How can a binder grip a surface on which oily and charged side chains lie mixed together? That is the problem posed by this site on a DUF4440 domain-containing protein from Pseudomonadota. Nonpolar groups gain from being covered, but only by a partner of suitable shape, while charged groups pay for losing their water unless something replaces it.

The target sequence: MNARFVNSWTTGWRRVDLATVLDLIADDAIFMVAGRPPFDKAAFAAASRDANAGGGPAPTIDGRYRIDELRVLGDWAYMRNFLEIEATPPGGETIRRSGHTLTIFRKADGRWRLVRDANLVTLAH

The starting binder, a nanobody: QVQLVETGGGLVQPGGSLRLSCAASGFNFEWYLAGWARQVPGKGLEWVSYIDSDGTTKYQDSVKGRFTISRDNAKSTVYLQMNSLKPEDTAVYYCATLGEDGFGPYYSMSWGQGTQVTVSS

This is the structural model for those sequences.
């Protein structure tokens, strides 16, 4: 897994380019977020397509990754991060969330894609 | 299809009360921060209050002690109880949700169409 893939993964969401983000996700991917049942790529895609419903202004989003661990084990890899997200609603105060994530990637057909994502991000106190 | 529909606006005298409701559909409302912003005549959009999925609340300083936000996840609804209303509270009030729709740092907002609140003698 090369530096270009890691960079595309960690910054792809900032571009709001859903097609690019979906191409980084395996068809059998499972997402786990604290307090929610696990959900799949189709659910992720549906929710992402429906974002910004109502046509109102978007928040300002700033996210930072700290990669704490990245290990490549043949056609598999895992990455453990600390994630900090700042969301500023239009005219509002910044809402901060942070926490750890664990992401598992699989290489298939020469391409690395997300297969499992565990997200422990919560409100920062 | 994601929808947020505000109700409960209207004309009220200074010192009066209103309760705004925002009904959400087409997504798992209980997973998202929900809140209210307002468009005051002659000014920009400003947030008023929010309530996160864990029940944590925040308020703009000018409404603290007068407004109370709450949510009912079983009804996919967020409420704003507005007491001791003042003419400067006159605005279009918008419901909004904010949250992560997948892995990591991916965030988005959804907005309602707004409900008018007018505080006048």
């Amino acid at each position: 897994m090369n530096a270009r893939f890691v960079n595309s993964w960690t910054t792809g969401w900032r571009r709001v380019d859903l097609a690019t983000v979906l191409d980084l996700i395996a068809d059998d991917a499972i997402f786990m977020v604290a307090g929610r049942p696990p959900f799949d790529k189709a659910a992720f895609a549906a929710a992402s397509r429906d974002a910004n419903a109502g046509g109102g202004p978007a928040p300002t989003i700033d996210g930072r990754y700290r990669i704490d661990e990245l290990r490549v084990l043949g056609d598999w890899a895992y990455m453990r991060n600390f994630l900090e997200i700042e969301a500023t609603p239009p005219g509002g105060e910044t809402i901060r969330r942070s926490g750890h994530t664990l992401t598992i990637f699989r290489k298939a057909d020469g391409r690395w894609r997300l297969v499992r994502d565990a997200n422990l991000v919560t409100l920062a106190h | 299809q994601v929808q947020l529909v505000e109700t409960g606006g209207g004309l009220v005298q200074p010192g009066g009360s209103l309760r705004l409701s925002c009904a959400a559909s087409g997504f798992n409302f209980e997973w998202y921060l929900a809140g209210w912003a307002r468009q005051v005549p002659g000014k920009g959009l400003e947030w008023v209050s929010y309530i996160d999925s864990d029940g944590t609340t925040k308020y703009q300083d000018s409404v603290k002690g007068r407004f109370t936000i709450s949510r009912d996840n079983a009804k996919s609804t967020v409420y704003l109880q507005m007491n001791s209303l003042k003419p400067e509270d006159t605005a279009v009030y918008y419901c909004a949700t904010l949250g992560e729709d997948g892995f990591g740092p991916y965030y988005s907002m959804s907005w309602g169409q707004g409900t008018q609140v007018t505080v006048s003698s």

The structures and binding effects described here may be plausible, but all are computed and none is measured. Residues are numbered sequentially along each chain, without an antibody numbering scheme. Every substitution is in the binder, whose binding loops are CDR1, CDR2 and CDR3, and each variant is made from and compared with the best design so far.

In what direction, if any, would D52W in CDR2 move binding?

Prediction: Upward. The starting design has no reliably modelled position on the target, whereas this variant settles with W52 against target I95 and L123. A broad indole ring probably suits these aliphatic side chains better than a small, charged aspartate does. D52W is carried forward.

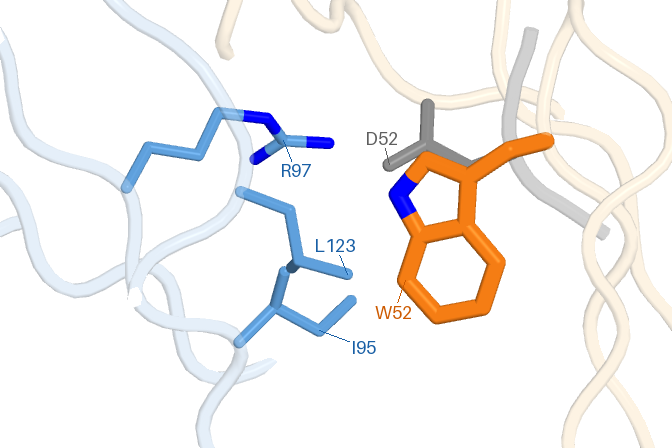
D52W beside target I95, R97 and L123, with the old side chain gray, the new one orange and target residues blue. Only one of the repeated predictions is pictured each time, with dashes for its possible hydrogen bonds; the discussion ignores those that don't recur across predictions.

Is the D101K variant, altered in CDR3, expected to bind more strongly than the best design so far?

Prediction: No, more weakly. Binder D101 rests on target V33 and makes a backbone hydrogen bond to target N119. With lysine, the binder's placement becomes uncertain. Repulsion from nearby target R36 is a plausible cause.

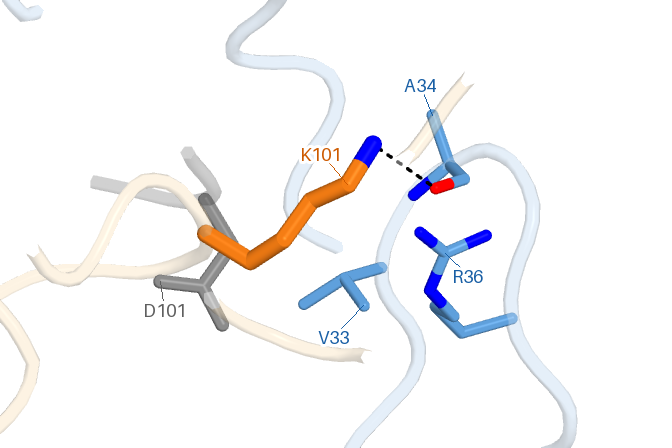
D101K with target V33, A34 and R36.

Does Y50L+S108G damage binding?

Prediction: It does; binding suffers. Binder Y50 in CDR2 touches target I95, and binder S108 in CDR3 touches target A51. With both replaced, no dependable complex emerges. Smaller side chains may cover less surface, and glycine may loosen the loop, but the two effects cannot be separated.

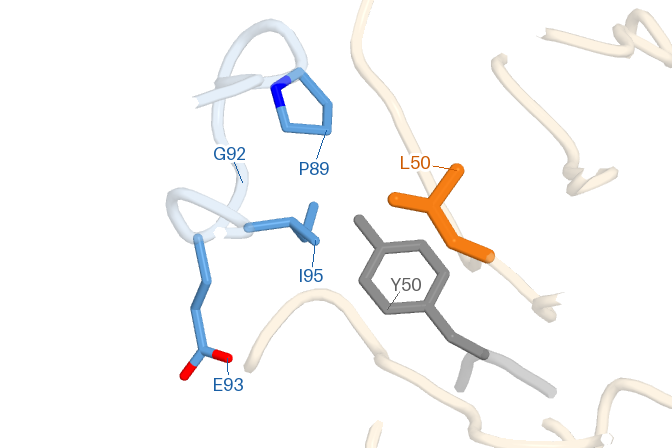
Y50L with target P89, G92, E93 and I95.

What binding outcome should we expect from F103L+Y106F in CDR3?

Prediction: Likely an improvement. Binder F103 contacts target W13, F31, V33, F39, D117 and N119, of which the smaller leucine keeps F31 and F39. Binder position 106, relieved of its hydroxyl, extends from target F39 to F44 and A47 as well. The pair may fit this aromatic patch more comfortably, though neither earns the credit alone.

Elsewhere, binder T56 gains a hydrogen bond to target H125, binder Y50 leaves target I95, and binder D101 comes against target R36 while losing its backbone bond to target N119. Both substitutions are carried forward with D52W.

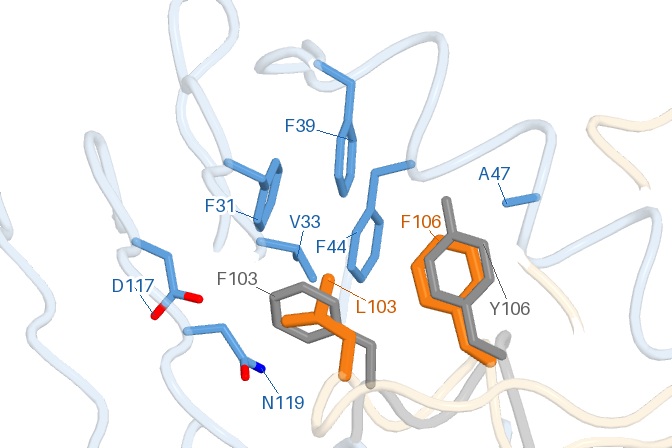
F103L+Y106F among target F31, V33, F39, F44 and A47.

How does E100D+M109L in CDR3 change affinity?

Prediction: It probably lowers it sharply. Binder E100 makes a backbone hydrogen bond to target R97 and touches L123, while binder M109 lies against target P59 and P89. The variant finds no convincing placement. Both substitutions preserve chemical character but shorten the side chain, so reach may matter at either position.

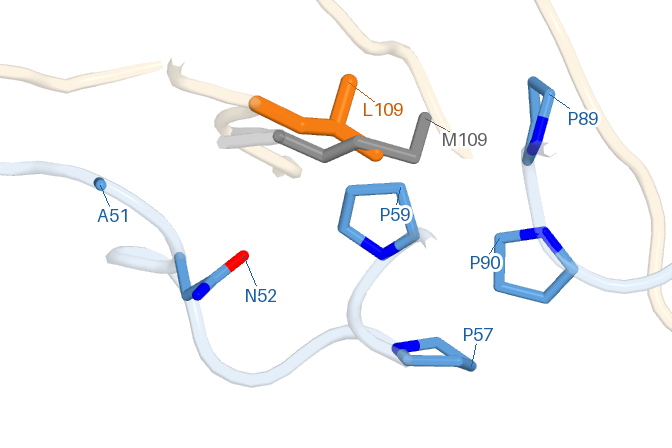
M109L with target P57, P59, P89 and P90.

Does D101E+G102V leave binding unchanged?

Prediction: No, binding goes down. Glutamate keeps the contact with target V33 and the salt bridge that aspartate now makes with target R36. Glycine only grazes target L83, N119 and V121, whereas valine presses against these and I85. Binder Y50 regains target I95, but binder T56 loses target H125 and binder L103 loses target F39. Added bulk in one place may disturb the fit in another.

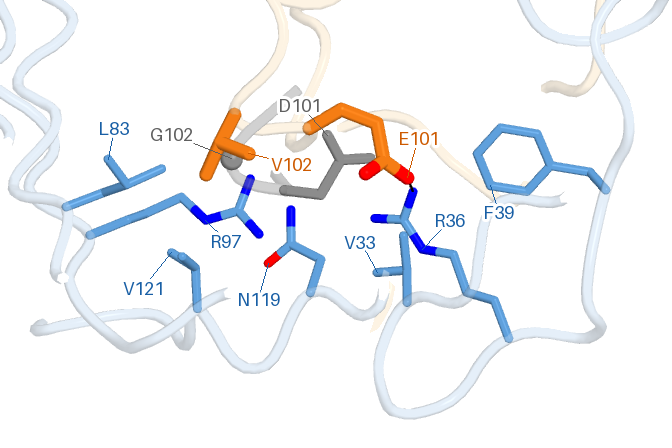
D101E+G102V with target V33, R36, L83, N119 and V121.

Which way, if at all, would W31F+L103F move binding?

Prediction: Downward. Binder W31 in CDR1 lies against target R36 and makes a backbone hydrogen bond to it; phenylalanine touches target G35, R36 and P37 without that bond. The restored binder F103 adds target F44 and N119, yet the bond from binder T56 to target H125 disappears, as does binder D101's packing against R36. The new contacts apparently fail to repay these losses, and either substitution could be responsible.

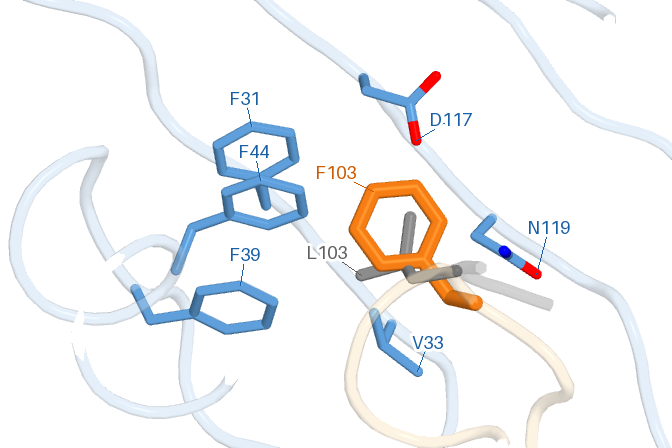
L103F among target F31, F39, F44 and N119.

Should D101N make a stronger binder than the best design so far?

Prediction: No, a weaker one. Asparagine still touches target V33, but the salt bridge to target R36 becomes a hydrogen bond. Binder L33 and G99 gain contacts with target I95 and R97 respectively, while binder L45 loses target P90. Since the two side chains are similar in size, the charge seems useful while this position faces R36.

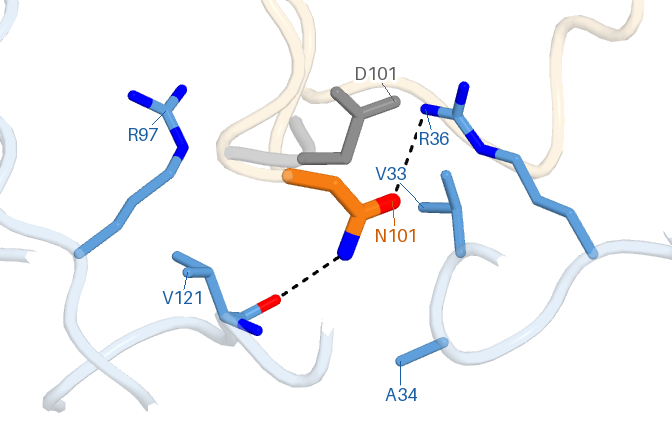
D101N with target V33, R36 and R97.

Would S53R+S108D harm binding?

Prediction: It would, severely. Binder S53 in CDR2 has no lasting target contact, but binder S108 touches target A51 and hydrogen-bonds to N52. The variant cannot be placed with confidence. A carboxylate may be costly where a small hydroxyl fits, although the bulky arginine could also be at fault.

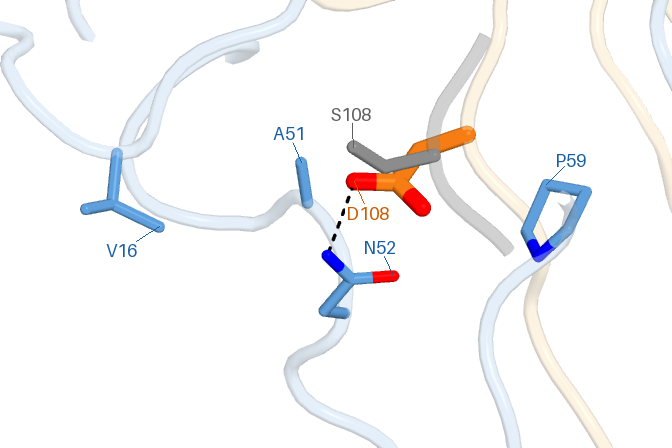
S108D with target V16, A51, N52 and P59.

What is the expected outcome of N28R in CDR1?

Prediction: Binding is likely comparable. Neither asparagine nor arginine holds a steady contact with the target, which probably explains the tolerance. Binder W31 picks up target F39 without evident benefit, and N28R is not kept.

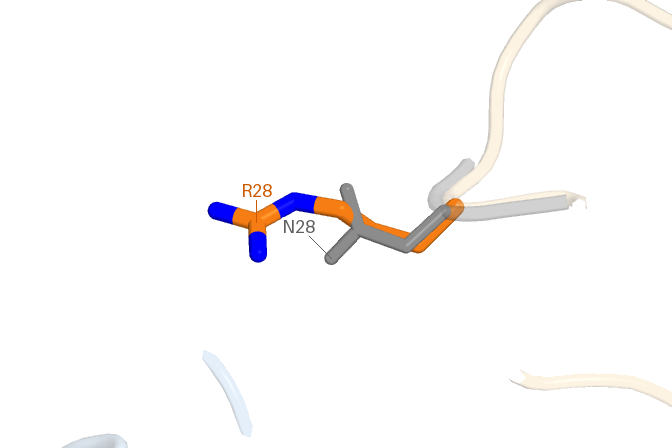
N28R, with no target residue near enough to be drawn.

What does W31Q do to affinity?

Prediction: It probably lowers it greatly. Binder W31 offers target R36 both packing and a backbone hydrogen bond, and with glutamine the complex is no longer well defined. A flat aromatic ring is a good partner for arginine, and a flexible amide may be a poor replacement.

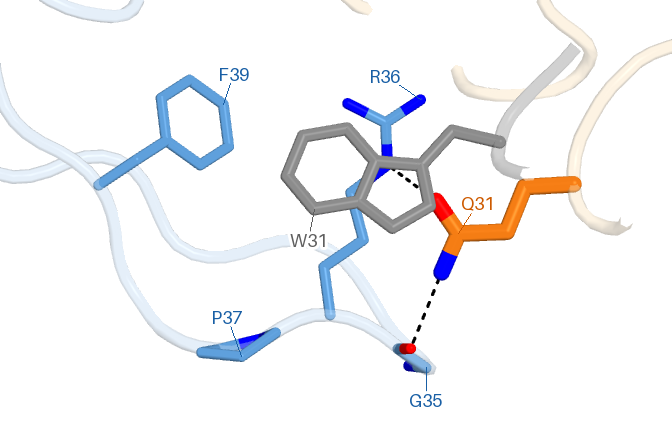
W31Q with target G35, R36, P37 and F39.

Does binding stay the same with W52K?

Prediction: No, it falls steeply. Binder W52 only brushes target H125 in the best design so far, yet lysine leaves the binder without a reliable position. So light a contact does not explain the size of the loss. Still, both charged residues seen here, aspartate and lysine, fare worse than tryptophan.

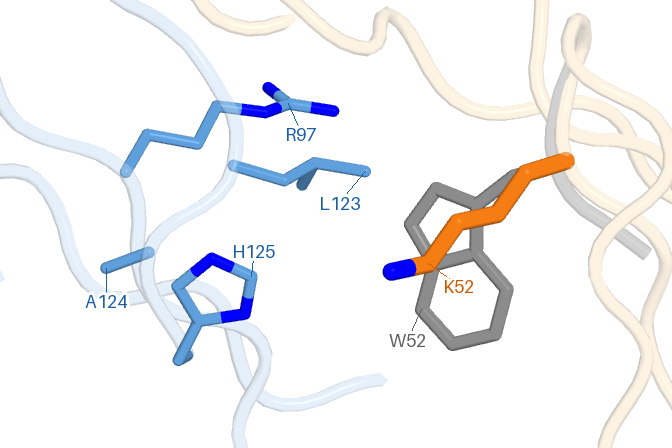
W52K with target R97, L123, A124 and H125.

In what direction, if any, would E100D+Y107W shift binding?

Prediction: Downward. Binder D100 keeps glutamate's contacts and adds packing and a salt bridge with target R97. Binder W107 keeps tyrosine's contacts with target I61, I85 and A87 and also reaches R97. Only the bond from binder T56 to target H125 is lost, so the contacts explain this result poorly. A new salt bridge does not guarantee a better design.

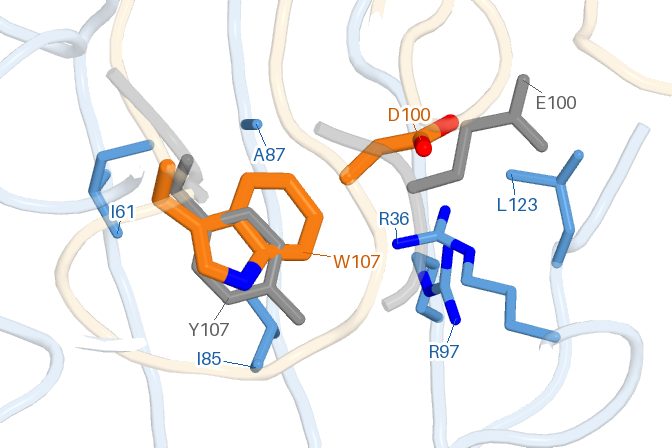
E100D+Y107W with target I61, I85, A87, R97 and L123.

Is D101E alone expected to bind more strongly than the best design so far?

Prediction: No, more weakly. Both acids touch target V33 and form a salt bridge with target R36, so the contacts reveal no cause. Perhaps the longer side chain gives up more freedom to make the same interaction. The earlier decline with D101E+G102V therefore cannot simply be blamed on valine.

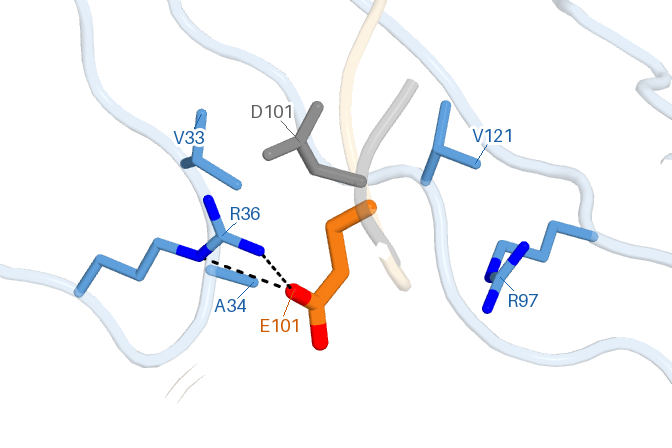
D101E with target V33, R36 and R97.

Does G26I+D54E damage binding?

Prediction: It doesn't; binding is about the same. Binder position 26 skims target D50 with either side chain, and binder D54's hydrogen bond to target H125 vanishes with glutamate. Binder F27 gains target A43, A47 and D50, while binder T56 and L103 lose target H125 and F39 respectively. Gains and losses may cancel, and the pair is not kept.

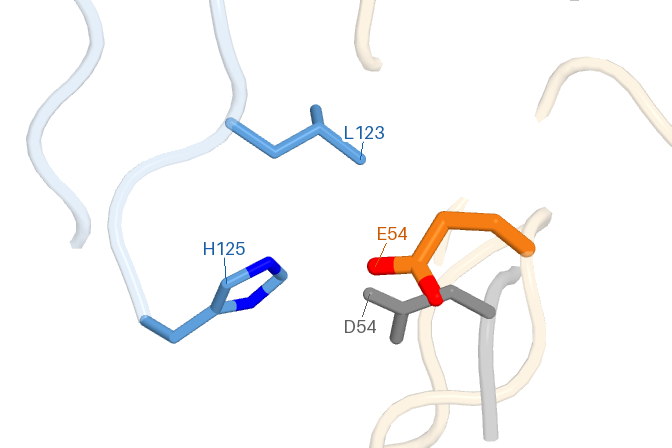
D54E with target L123 and H125.

What outcome should we expect from G104A+P105K in CDR3?

Prediction: Binding is likely impaired. Alanine, like glycine, hardly meets target W13. Binder P105 lies on target F44 and S48, whereas lysine reaches target G12 and W13 and hydrogen-bonds to the G12 backbone. Binder F106 trades target A47 for V21, and binder T56 loses target H125. Burying a charge or reshaping the glycine-proline segment could each be costly.

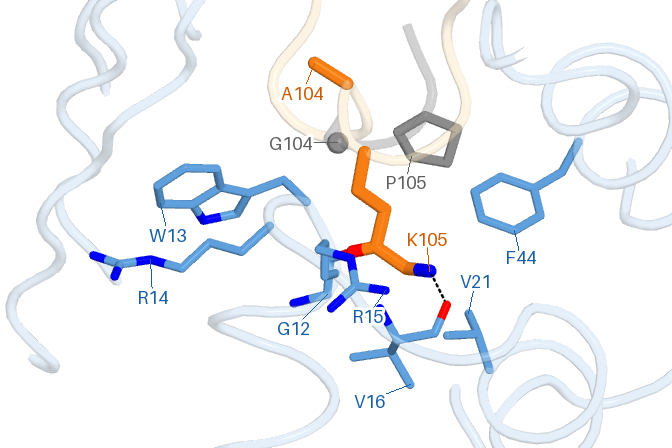
G104A+P105K with target G12, W13, V21 and F44.

How does D101N+P105M change affinity?

Prediction: It probably raises it greatly. The binder shifts on the target. Where proline lies on target F44 and S48, methionine reaches target W13, R14, V16, I61, D62, G63 and I85. Binder position 101 leaves target V33 and R36, and its asparagine hydrogen-bonds to target S48 and the backbone of A47. Binder E100 gains hydrogen bonds to target R36 and N119, while binder W31 loses its bond to R36 but gains target P37.

D101N alone is unfavorable, so adding P105M makes the difference, plausibly by fitting a flexible, nonpolar chain among the target's tryptophan, valine and isoleucines. Whether methionine needs the asparagine is untested. Both are carried forward.

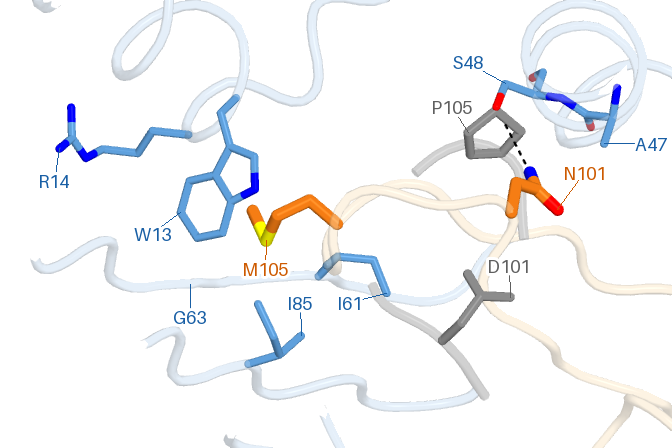
D101N+P105M, with the old binder laid onto the new pose, near target W13, R14, A47, S48, I61 and I85.

Does Y50N leave binding unchanged?

Prediction: No, binding drops a long way. Binder Y50 now rests on target P89, whereas asparagine finds no stable partner. The pose shifts, binder W47 loses target E93, and binder E100 loses its backbone bond to target R36 and its salt bridge with target R97. The tyrosine ring may brace the wider interface, and it stays.

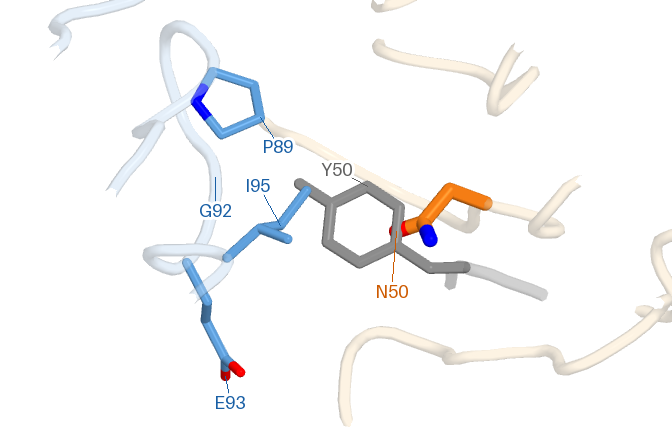
Y50N with target P89, G92, E93 and I95.

The best design overall is D52W+D101N+F103L+P105M+Y106F. It has a confidently modelled interface and is predicted to bind far better than the starting nanobody.

Its sequence: QVQLVETGGGLVQPGGSLRLSCAASGFNFEWYLAGWARQVPGKGLEWVSYIWSDGTTKYQDSVKGRFTISRDNAKSTVYLQMNSLKPEDTAVYYCATLGENGLGMFYSMSWGQGTQVTVSS

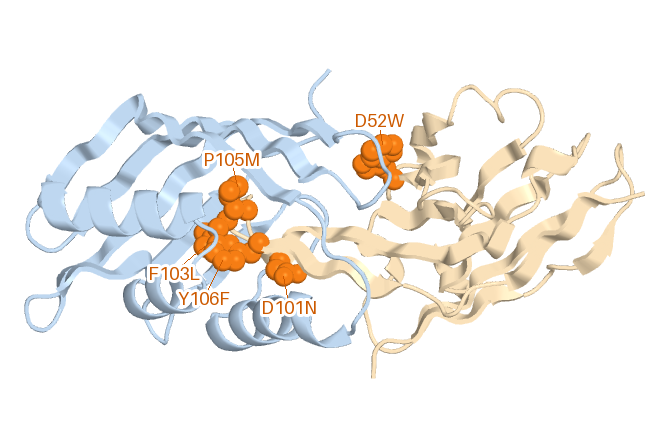
The whole final complex, with the target pale blue, the binder pale orange and the side chains that differ from the start as orange spheres.

What, then, does this target want from a binder? The predictions favor a CDR3 with well-fitted nonpolar side chains. Binder L103 meets target W9, F31 and F44; binder M105 meets target W13, V16, I61 and I85; and binder F106 meets target V16, L18, V21 and F44. Binder Y107 and M109 extend this cover toward target A87 and P59. Much of the evidence here comes from paired substitutions, so it supports the combination more firmly than any single choice.

Around that core, the favored design places polar groups beside partners: glutamate at binder position 100 for target R97 and N119, and small, neutral hydrogen-bonding residues at 101 and 108 near target A47. The preference at 101 appears to depend on the pose, since aspartate does best while that position faces target R36.

Outside CDR3, single substitutions support aromatic rings at binder W31, Y50 and W52, which lie on target R36 and P37, on P89, and on I95 and L123 respectively. The binder's framework residues L45, W47 and W111 also touch the target's loops, though their importance is untested.

The predictions argue against exchanging the rings at 31, 50 and 52 for polar or charged residues. They also disfavor the variants that shorten binder E100, replace S108, enlarge the glycines at 102 or 104, or put lysine at 101 or 105, while the changes tried at 26, 28 and 54 make little difference. Above all, they favor side chains that fit together over those that merely touch more of the target.